The target was the FAD assembly factor SdhE from Alphaproteobacteria, possibly just one domain of it: MDDLAIRRKRLLYQSRHRGTQEGDLVLGGFASAHLDRLDGEELDQFEALVGQTDADLMDWISGRATVPDGLGGKVFDLLVKFKNILIEH

The starting binder was a nanobody (VHH): EVQLVESGGGLVQTGDSLRLSCAASGSTSGINIMAWFRQAPGKQRELVARVSSDGDTAYADFAKVRFTISRDTAKQTVYLQMSSLRPEDTAVYYCAVIQLNEAYWGQGTQVTVSS

Folding the sequences together gives this model.
Amino acid sequence: MDDLAIRRKRLLYQSRHRGTQEGDLVLGGFASAHLDRLDGEELDQFEALVGQTDADLMDWISGRATVPDGLGGKVFDLLVKFKNILIEH
Amino acid sequence: EVQLVESGGGLVQTGDSLRLSCAASGSTSGINIMAWFRQAPGKQRELVARVSSDGDTAYADFAKVRFTISRDTAKQTVYLQMSSLRPEDTAVYYCAVIQLNEAYWGQGTQVTVSS
Repeated sequence: MDDLAIRRKRLLYQSRHRGTQEGDLVLGGFASAHLDRLDGEELDQFEALVGQTDADLMDWISGRATVPDGLGGKVFDLLVKFKNILIEH
Repeated sequence: EVQLVESGGGLVQTGDSLRLSCAASGSTSGINIMAWFRQAPGKQRELVARVSSDGDTAYADFAKVRFTISRDTAKQTVYLQMSSLRPEDTAVYYCAVIQLNEAYWGQGTQVTVSS
């Protein structure tokens, strides 16, 4: 298994095991749908988000707080759109 | 485009079991997630359970003990086995499939649990 495949498997596991219902739903679902299509730079962006607390992530993706500059970008935008599918459809 | 057909709803009594089915057809390649949602009268639609193409499952807290989601990938069909049903489970149950950031919804099937 190459380094990228190992990285994707680890991130998938981390996304599915958040310890909160909202985290498991949103990050786990996003990873299940998108992770295989993210390139190395996008994986860097996703990994940075996965490393944050669920409380912070939910505040940012809901718009209750502004996402820090280092965490914003394409992957964050995709995550917000994915959350909207689960809630606002 | 994906079409979804739910079946298996009905009127049952408290404590009964019921199995919902949802078959996907059309452009079904690339379906990553199949899911069940429910919507009780006057409430927001809520996720019940989801299953990914590799078999990973996640459940809402109210469903963890009493409900089981499963998937037949060859048939592109998702099931929801519901046991120990309670009146508060009364809702329209919707099947959904998610491809990346696109969601497709079934028409819903009514489940009514009488006391």

The site lay mostly on helices. At the start, the binder's CDR2 loop faced the target's Arg16 and the backbone of Asp24. CDR1 and CDR3 covered a stretch including the target's Ala33, His34, Phe82 and Ile85, while the framework reached its Leu25 and Leu86.

Residues are numbered sequentially along each chain, not by an antibody scheme, and every replacement was made in the binder. All structures here were modeled, so every effect on binding is a prediction rather than a measurement.

## Design 1: N32Y and E102Y

Modeling suggested that, with N32Y and E102Y, the binder lost much of its affinity. Asn32 in CDR1 had rested against the target's Ala33, while Glu102 in CDR3 had no steady partner. The variant could not be placed reliably. A tyrosine ring may have been too bulky at position 32, but the pair did not separate the two effects.

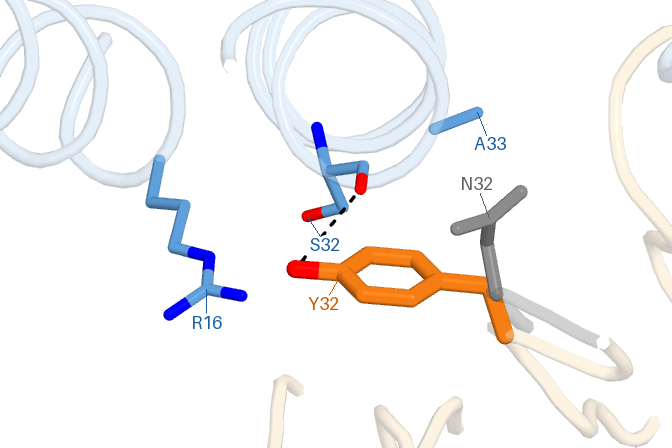
N32Y near the target's Arg16, Ser32 and Ala33, with the old side chain gray, the new one orange and target residues blue. Throughout, dashed lines are the polar contacts of just the one model drawn; a bond that most other predictions lack is treated as absent in the text.

## Design 2: L100V and N101D

The predicted effect of L100V and N101D, both in CDR3, was favorable for binding. Leu100 had leaned on the target's Arg37, whereas the shorter Val100 settled among its Phe30, His34 and Leu78, a more natural home for a hydrophobic side chain. Asn101 had hydrogen-bonded to the target's His34; Asp101 lay against its Lys81, an opposite charge.

The binder's Asn32 also gained a hydrogen bond to the target's Ala33 backbone, while the binder's Asp61 lost one to the target's Gln21. Either replacement could have driven the gain, and both were carried forward in the running best.

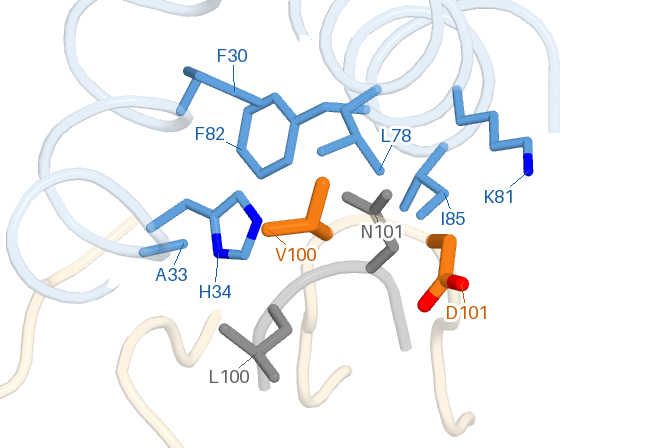
L100V and N101D with the target's Phe30, His34, Leu78 and Lys81.

## Design 3: N32L and S52V

N32L with S52V was expected to weaken binding sharply. The binder's Asn32 had hydrogen-bonded to the target's Ala33 backbone, and Ser52 in CDR2 to the target's Arg16. Neither leucine nor valine has a side chain that can do this, which may be why no dependable binding position emerged.

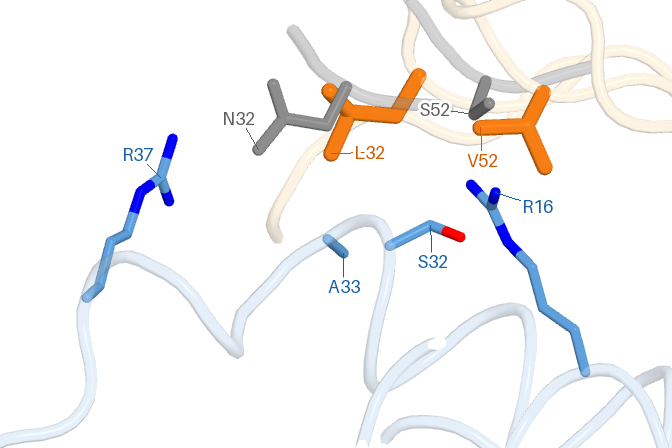
N32L and S52V near the target's Arg16, Ser32 and Ala33.

## Design 4: D56A

With D56A, predicted affinity fell far below the running best. Asp56 in CDR2 had lain against the target's Arg16 and formed a salt bridge with it. Alanine only grazed that arginine. This lone replacement suggested that the negatively charged side chain mattered a great deal.

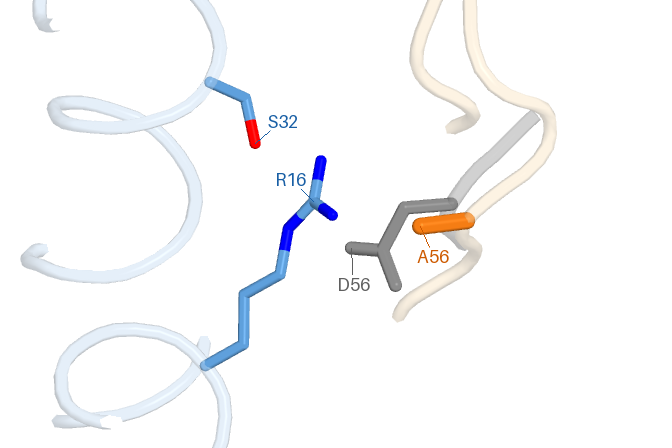
D56A beside the target's Arg16 and Ser32.

## Design 5: R50K

Modeling suggested that R50K cost the binder much of its affinity. Arg50 in CDR2 had hydrogen-bonded to the backbone of the target's Asp24 and Leu25 and lain over its Gly29. The lysine variant had no reliable placement. Lysine keeps the charge, so the site probably needed arginine's longer reach and broad, flat hydrogen-bonding tip.

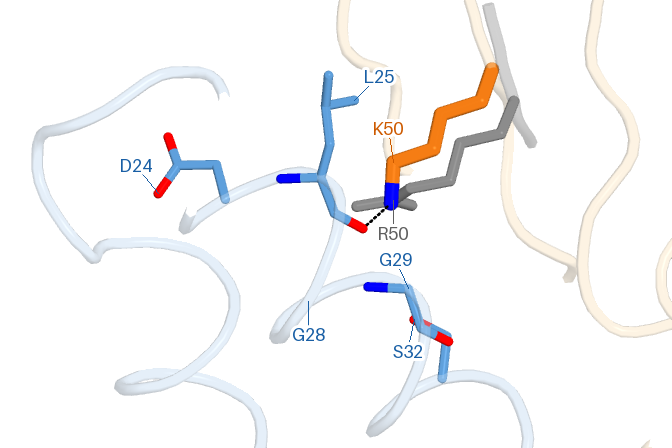
R50K near the target's Asp24, Leu25 and Gly29.

## Design 6: D56I

The computed effect of D56I was strongly unfavorable for binding. Isoleucine offered more surface than alanine, but could not replace the binder's salt bridge to the target's Arg16, and the complex became uncertain. Hydrophobic bulk was apparently no substitute for charge.

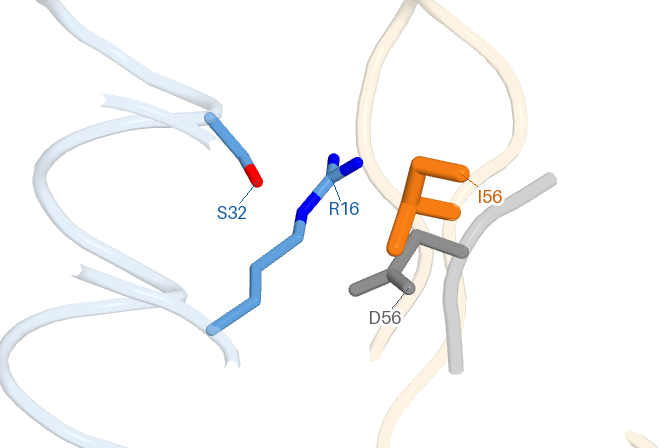
D56I beside the target's Arg16 and Ser32.

## Design 7: G30D and D56S

G30D with D56S was expected to reduce binding greatly. Gly30 in CDR1 had only brushed the target's Arg37, and Asp30 formed a salt bridge with it. Meanwhile, the binder's Ser56 gave up the salt bridge to the target's Arg16 and hardly reached it. Given the earlier results at position 56, the new charge pair probably failed to make up for the lost one.

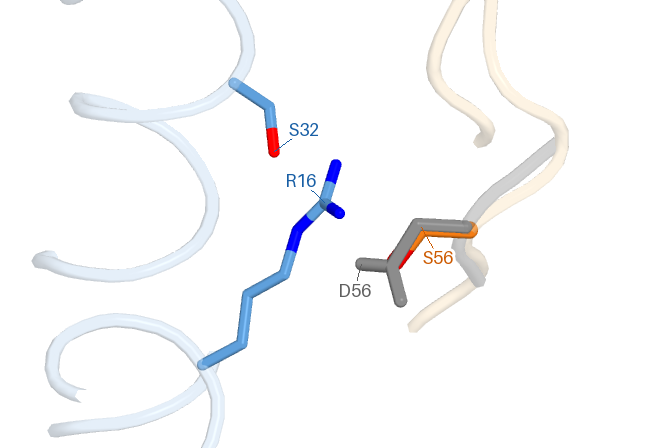
D56S beside the target's Arg16 and Ser32.

## Design 8: I33L and S52H

For the variant carrying I33L and S52H, modeled affinity dropped steeply. The binder's Ile33 had sat against the target's Ala33, and its Ser52 had hydrogen-bonded to the target's Arg16. Leucine branches differently from isoleucine, and histidine is much larger than serine. Either might have spoiled a close fit, but no trustworthy arrangement emerged to show which.

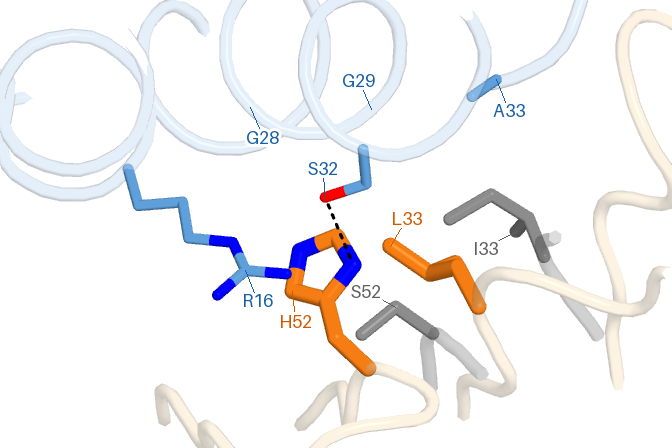
S52H and I33L near the target's Arg16, Gly29 and Ala33.

## Design 9: G30L and D101N

Modeling suggested that, upon G30L and D101N, the binder lost affinity. Like glycine, its Leu30 scarcely met the target's Arg37. Its Asn101 left the target's Lys81, hydrogen-bonding to His34 and the Leu78 backbone and touching Ile85.

Elsewhere, the binder's Asn32 lost its hydrogen bond, Ile98 lost contact with the target's Phe82, and Val100 picked up the target's Arg37. The new hydrogen bonds may not have repaid these shifts, though neither replacement could be blamed alone.

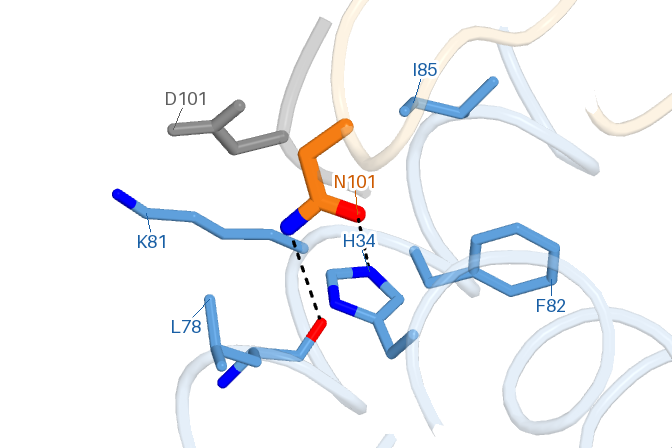
D101N among the target's His34, Leu78, Lys81 and Ile85.

## Design 10: G30A

The predicted effect of G30A was about neutral for binding. Alanine skimmed the target's Arg37 just as glycine had, so the added methyl group seemed to have little to do. The framework's Arg45 gained a backbone hydrogen bond to the target's His89 without a clear benefit. The running best kept Gly30.

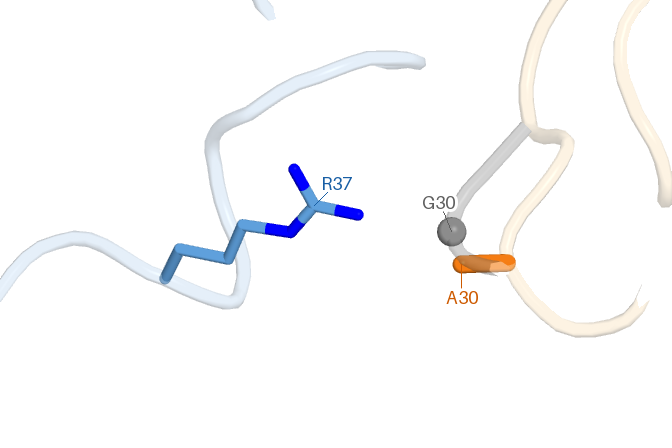
G30A near the target's Arg37.

## Design 11: S52N

S52N was expected to weaken binding severely. The binder's Ser52 had hydrogen-bonded to the target's Arg16, and with asparagine the binder found no convincing position. Asparagine can also form hydrogen bonds, so polarity was apparently not enough. Like valine and histidine before it, it may have been too large.

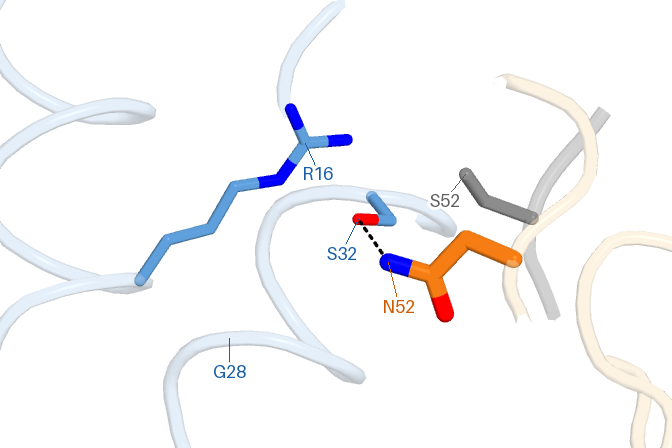
S52N near the target's Arg16, Gly28 and Ser32.

## Design 12: I31T and E102Y

With I31T and E102Y, predicted affinity rose above the running best. Ile31 in CDR1 had no steady partner, while Thr31 made a backbone hydrogen bond to the target's Arg37. The binder's Tyr102, like Glu102, only grazed the target's Ile85.

The binder's Ile33 and Arg50 gained contact with the target's Ser32 and Gly28, respectively, although its Asn32 lost the bond to Ala33. The credit could not be divided, and both replacements were carried forward. That Tyr102 was acceptable here pointed to N32Y as the likelier problem in design 1.

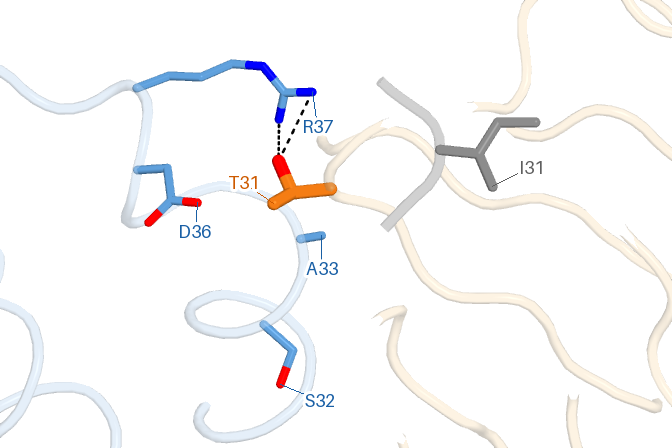
I31T near the target's Asp36 and Arg37, with the two binders superimposed.

## Design 13: T31I and A103M

Modeling suggested a large loss of affinity upon T31I and A103M. The binder's Thr31 had made the backbone bond to the target's Arg37, and Ala103 in CDR3 had lightly touched the target's Ile85. The variant could not be positioned with confidence. Earlier designs had accommodated Ile31, so crowding by methionine was plausible but unproven.

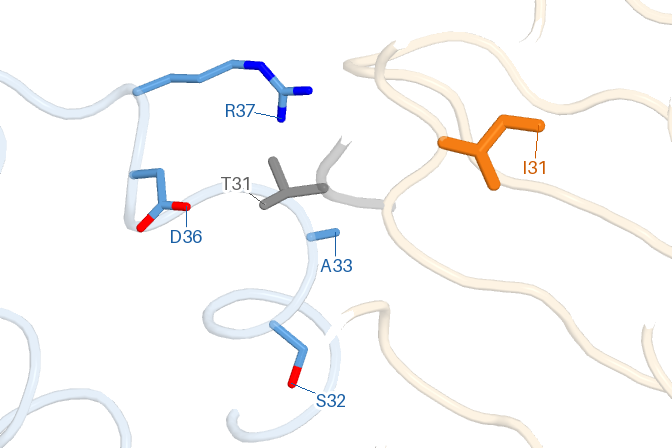
T31I near the target's Asp36 and Arg37, with the two binders superimposed.

## Design 14: T31I and V100G

The computed effect of T31I with V100G was highly unfavorable for binding. Besides removing Thr31 again, the pair deleted the binder's side chain nestled among the target's Phe30, His34 and Leu78. No reliable complex emerged. Glycine would leave that patch unfilled and loosen CDR3, making it a likely contributor.

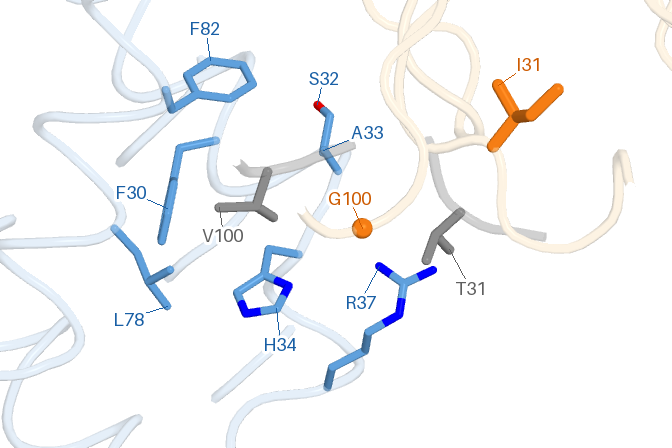
V100G and T31I near the target's Phe30, His34, Arg37 and Leu78, with the two binders superimposed.

## Design 15: I33D

I33D was expected to weaken binding greatly. The binder's Ile33 had fitted against the target's Ser32, Ala33 and Phe82, while aspartate only brushed Gly29 and Ser32. The binder's Thr31, Leu47 and Arg50 lost contacts too. This largely nonpolar surface offered a charge little compensation for leaving water, which probably explained the loss.

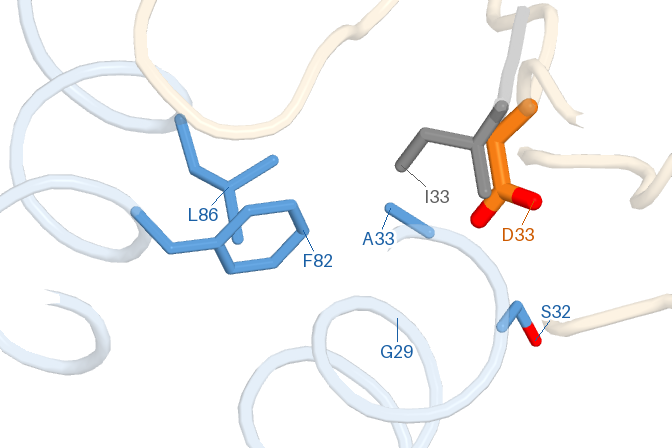
I33D near the target's Gly29, Ser32, Ala33 and Phe82.

## Design 16: T31F

With T31F, modeled affinity increased relative to the running best. Yet the binder's Phe31 had no steady target contact, and the backbone bond to the target's Arg37 was gone.

Instead, the binder's Asn32 gained hydrogen bonds to the backbone of the target's Ser32 and Ala33. Its Val100 reached the target's Phe82, while its Arg50 slipped off the target's Gly28. The benefit seemed indirect, perhaps through the shape of CDR1. Phe31 was carried forward.

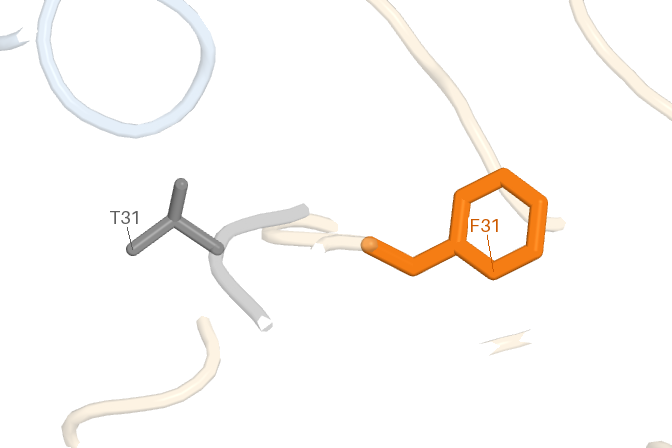
T31F with the two binders superimposed and no target residue close enough to be drawn.

## Design 17: N32T and D56T

Modeling suggested that N32T with D56T took away much of the binder's affinity, and its placement became uncertain. The binder's Asn32 had bonded to the target's Ser32 and Ala33 backbone, which the shorter threonine might not reach. Thr56 lacked the charge for a salt bridge to the target's Arg16, like every other replacement tried there.

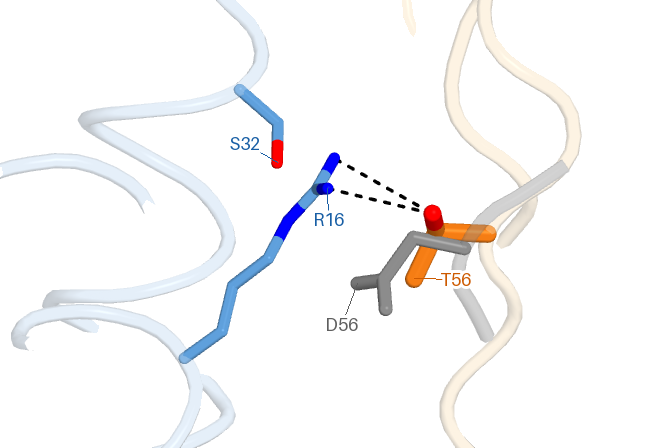
D56T beside the target's Arg16 and Ser32.

## Design 18: I98L and V100M

The predicted effect of I98L and V100M was strongly unfavorable for binding. In CDR3, Leu98 kept the target's Phe82 but lost its Ile85. Met100 kept the target's His34 and Leu78 but lost Phe30 and Phe82.

The binder's Gln99 and Met100 gained backbone hydrogen bonds to the target's His34, while its Asn32 and Arg50 lost bonds to the target's Ser32 and Leu25, respectively. Both replacements were hydrophobic, so shape seemed to matter as well.

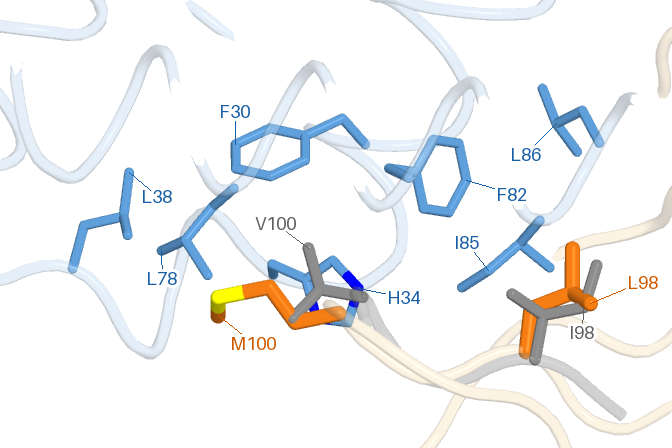
V100M and I98L near the target's Phe30, His34, Leu78, Phe82 and Ile85.

## Design 19: D54E and Y102F

D54E with Y102F was expected to weaken binding substantially. Asp54 in CDR2 had formed a salt bridge with the target's Arg16. The longer Glu54 instead sat near the target's Asp36, a like charge, and the binder's Ser52 lost its bond to Arg16. The binder's Phe102 grazed the target's Ile85 as tyrosine had, so D54E was the likelier cause.

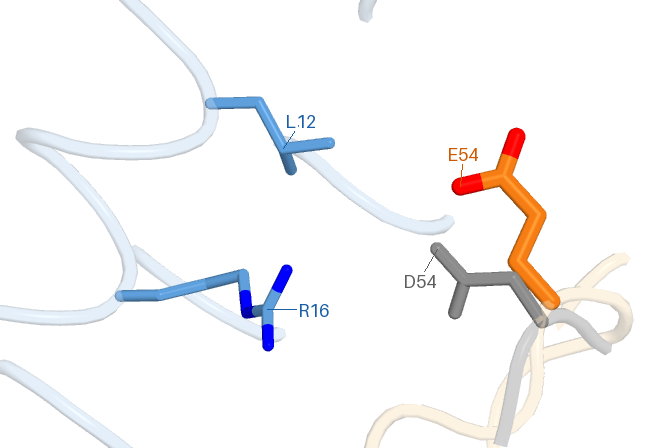
D54E near the target's Leu12 and Arg16.

## What the target wants

The best design overall was design 16, which differed from the start by I31F, L100V, N101D and E102Y. It was predicted to bind far better than the starting nanobody, with moderate confidence in the modeled interface.

Its sequence was: EVQLVESGGGLVQTGDSLRLSCAASGSTSGFNIMAWFRQAPGKQRELVARVSSDGDTAYADFAKVRFTISRDTAKQTVYLQMSSLRPEDTAVYYCAVIQVDYAYWGQGTQVTVSS

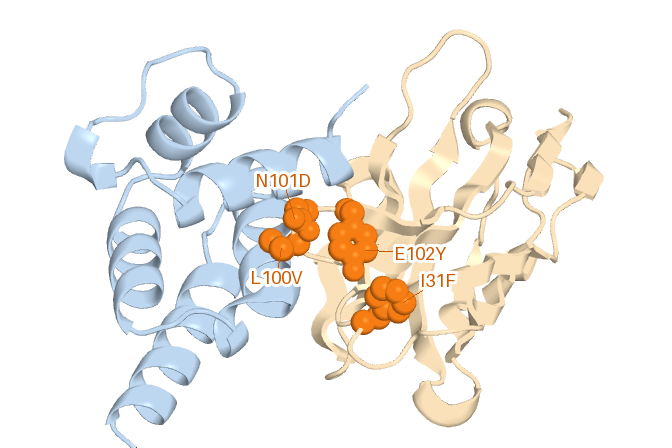
The final complex, with the target pale blue, the binder pale orange and the side chains that differ from the start as orange spheres.

The predictions favored a precise polar arrangement in the binder's CDR2: a small Ser52 and the short, acidic Asp54 and Asp56 around the target's Arg16, with Arg50 bonding to the target's Asp24 and Leu25 backbone. In CDR1, they favored Asn32 for bonds to the target's Ser32 and Ala33 backbone, and Phe31 despite its lack of direct contact.

They also favored compact, branched hydrophobic side chains at the binder's Ile33, Ile98 and Val100, covering the target's surface around Phe30, Leu78, Phe82 and Ile85, with the binder's Asp101 beside the target's Lys81. The framework's Phe37 and Leu47 added nonpolar contact with the target's Leu86, but were never varied.

The predictions argued against removing the charge at binder position 56, enlarging position 52 or putting an acid at position 33. Even conservative replacements such as R50K, and probably D54E, fared poorly, so reach and shape appeared to count as much as chemical class.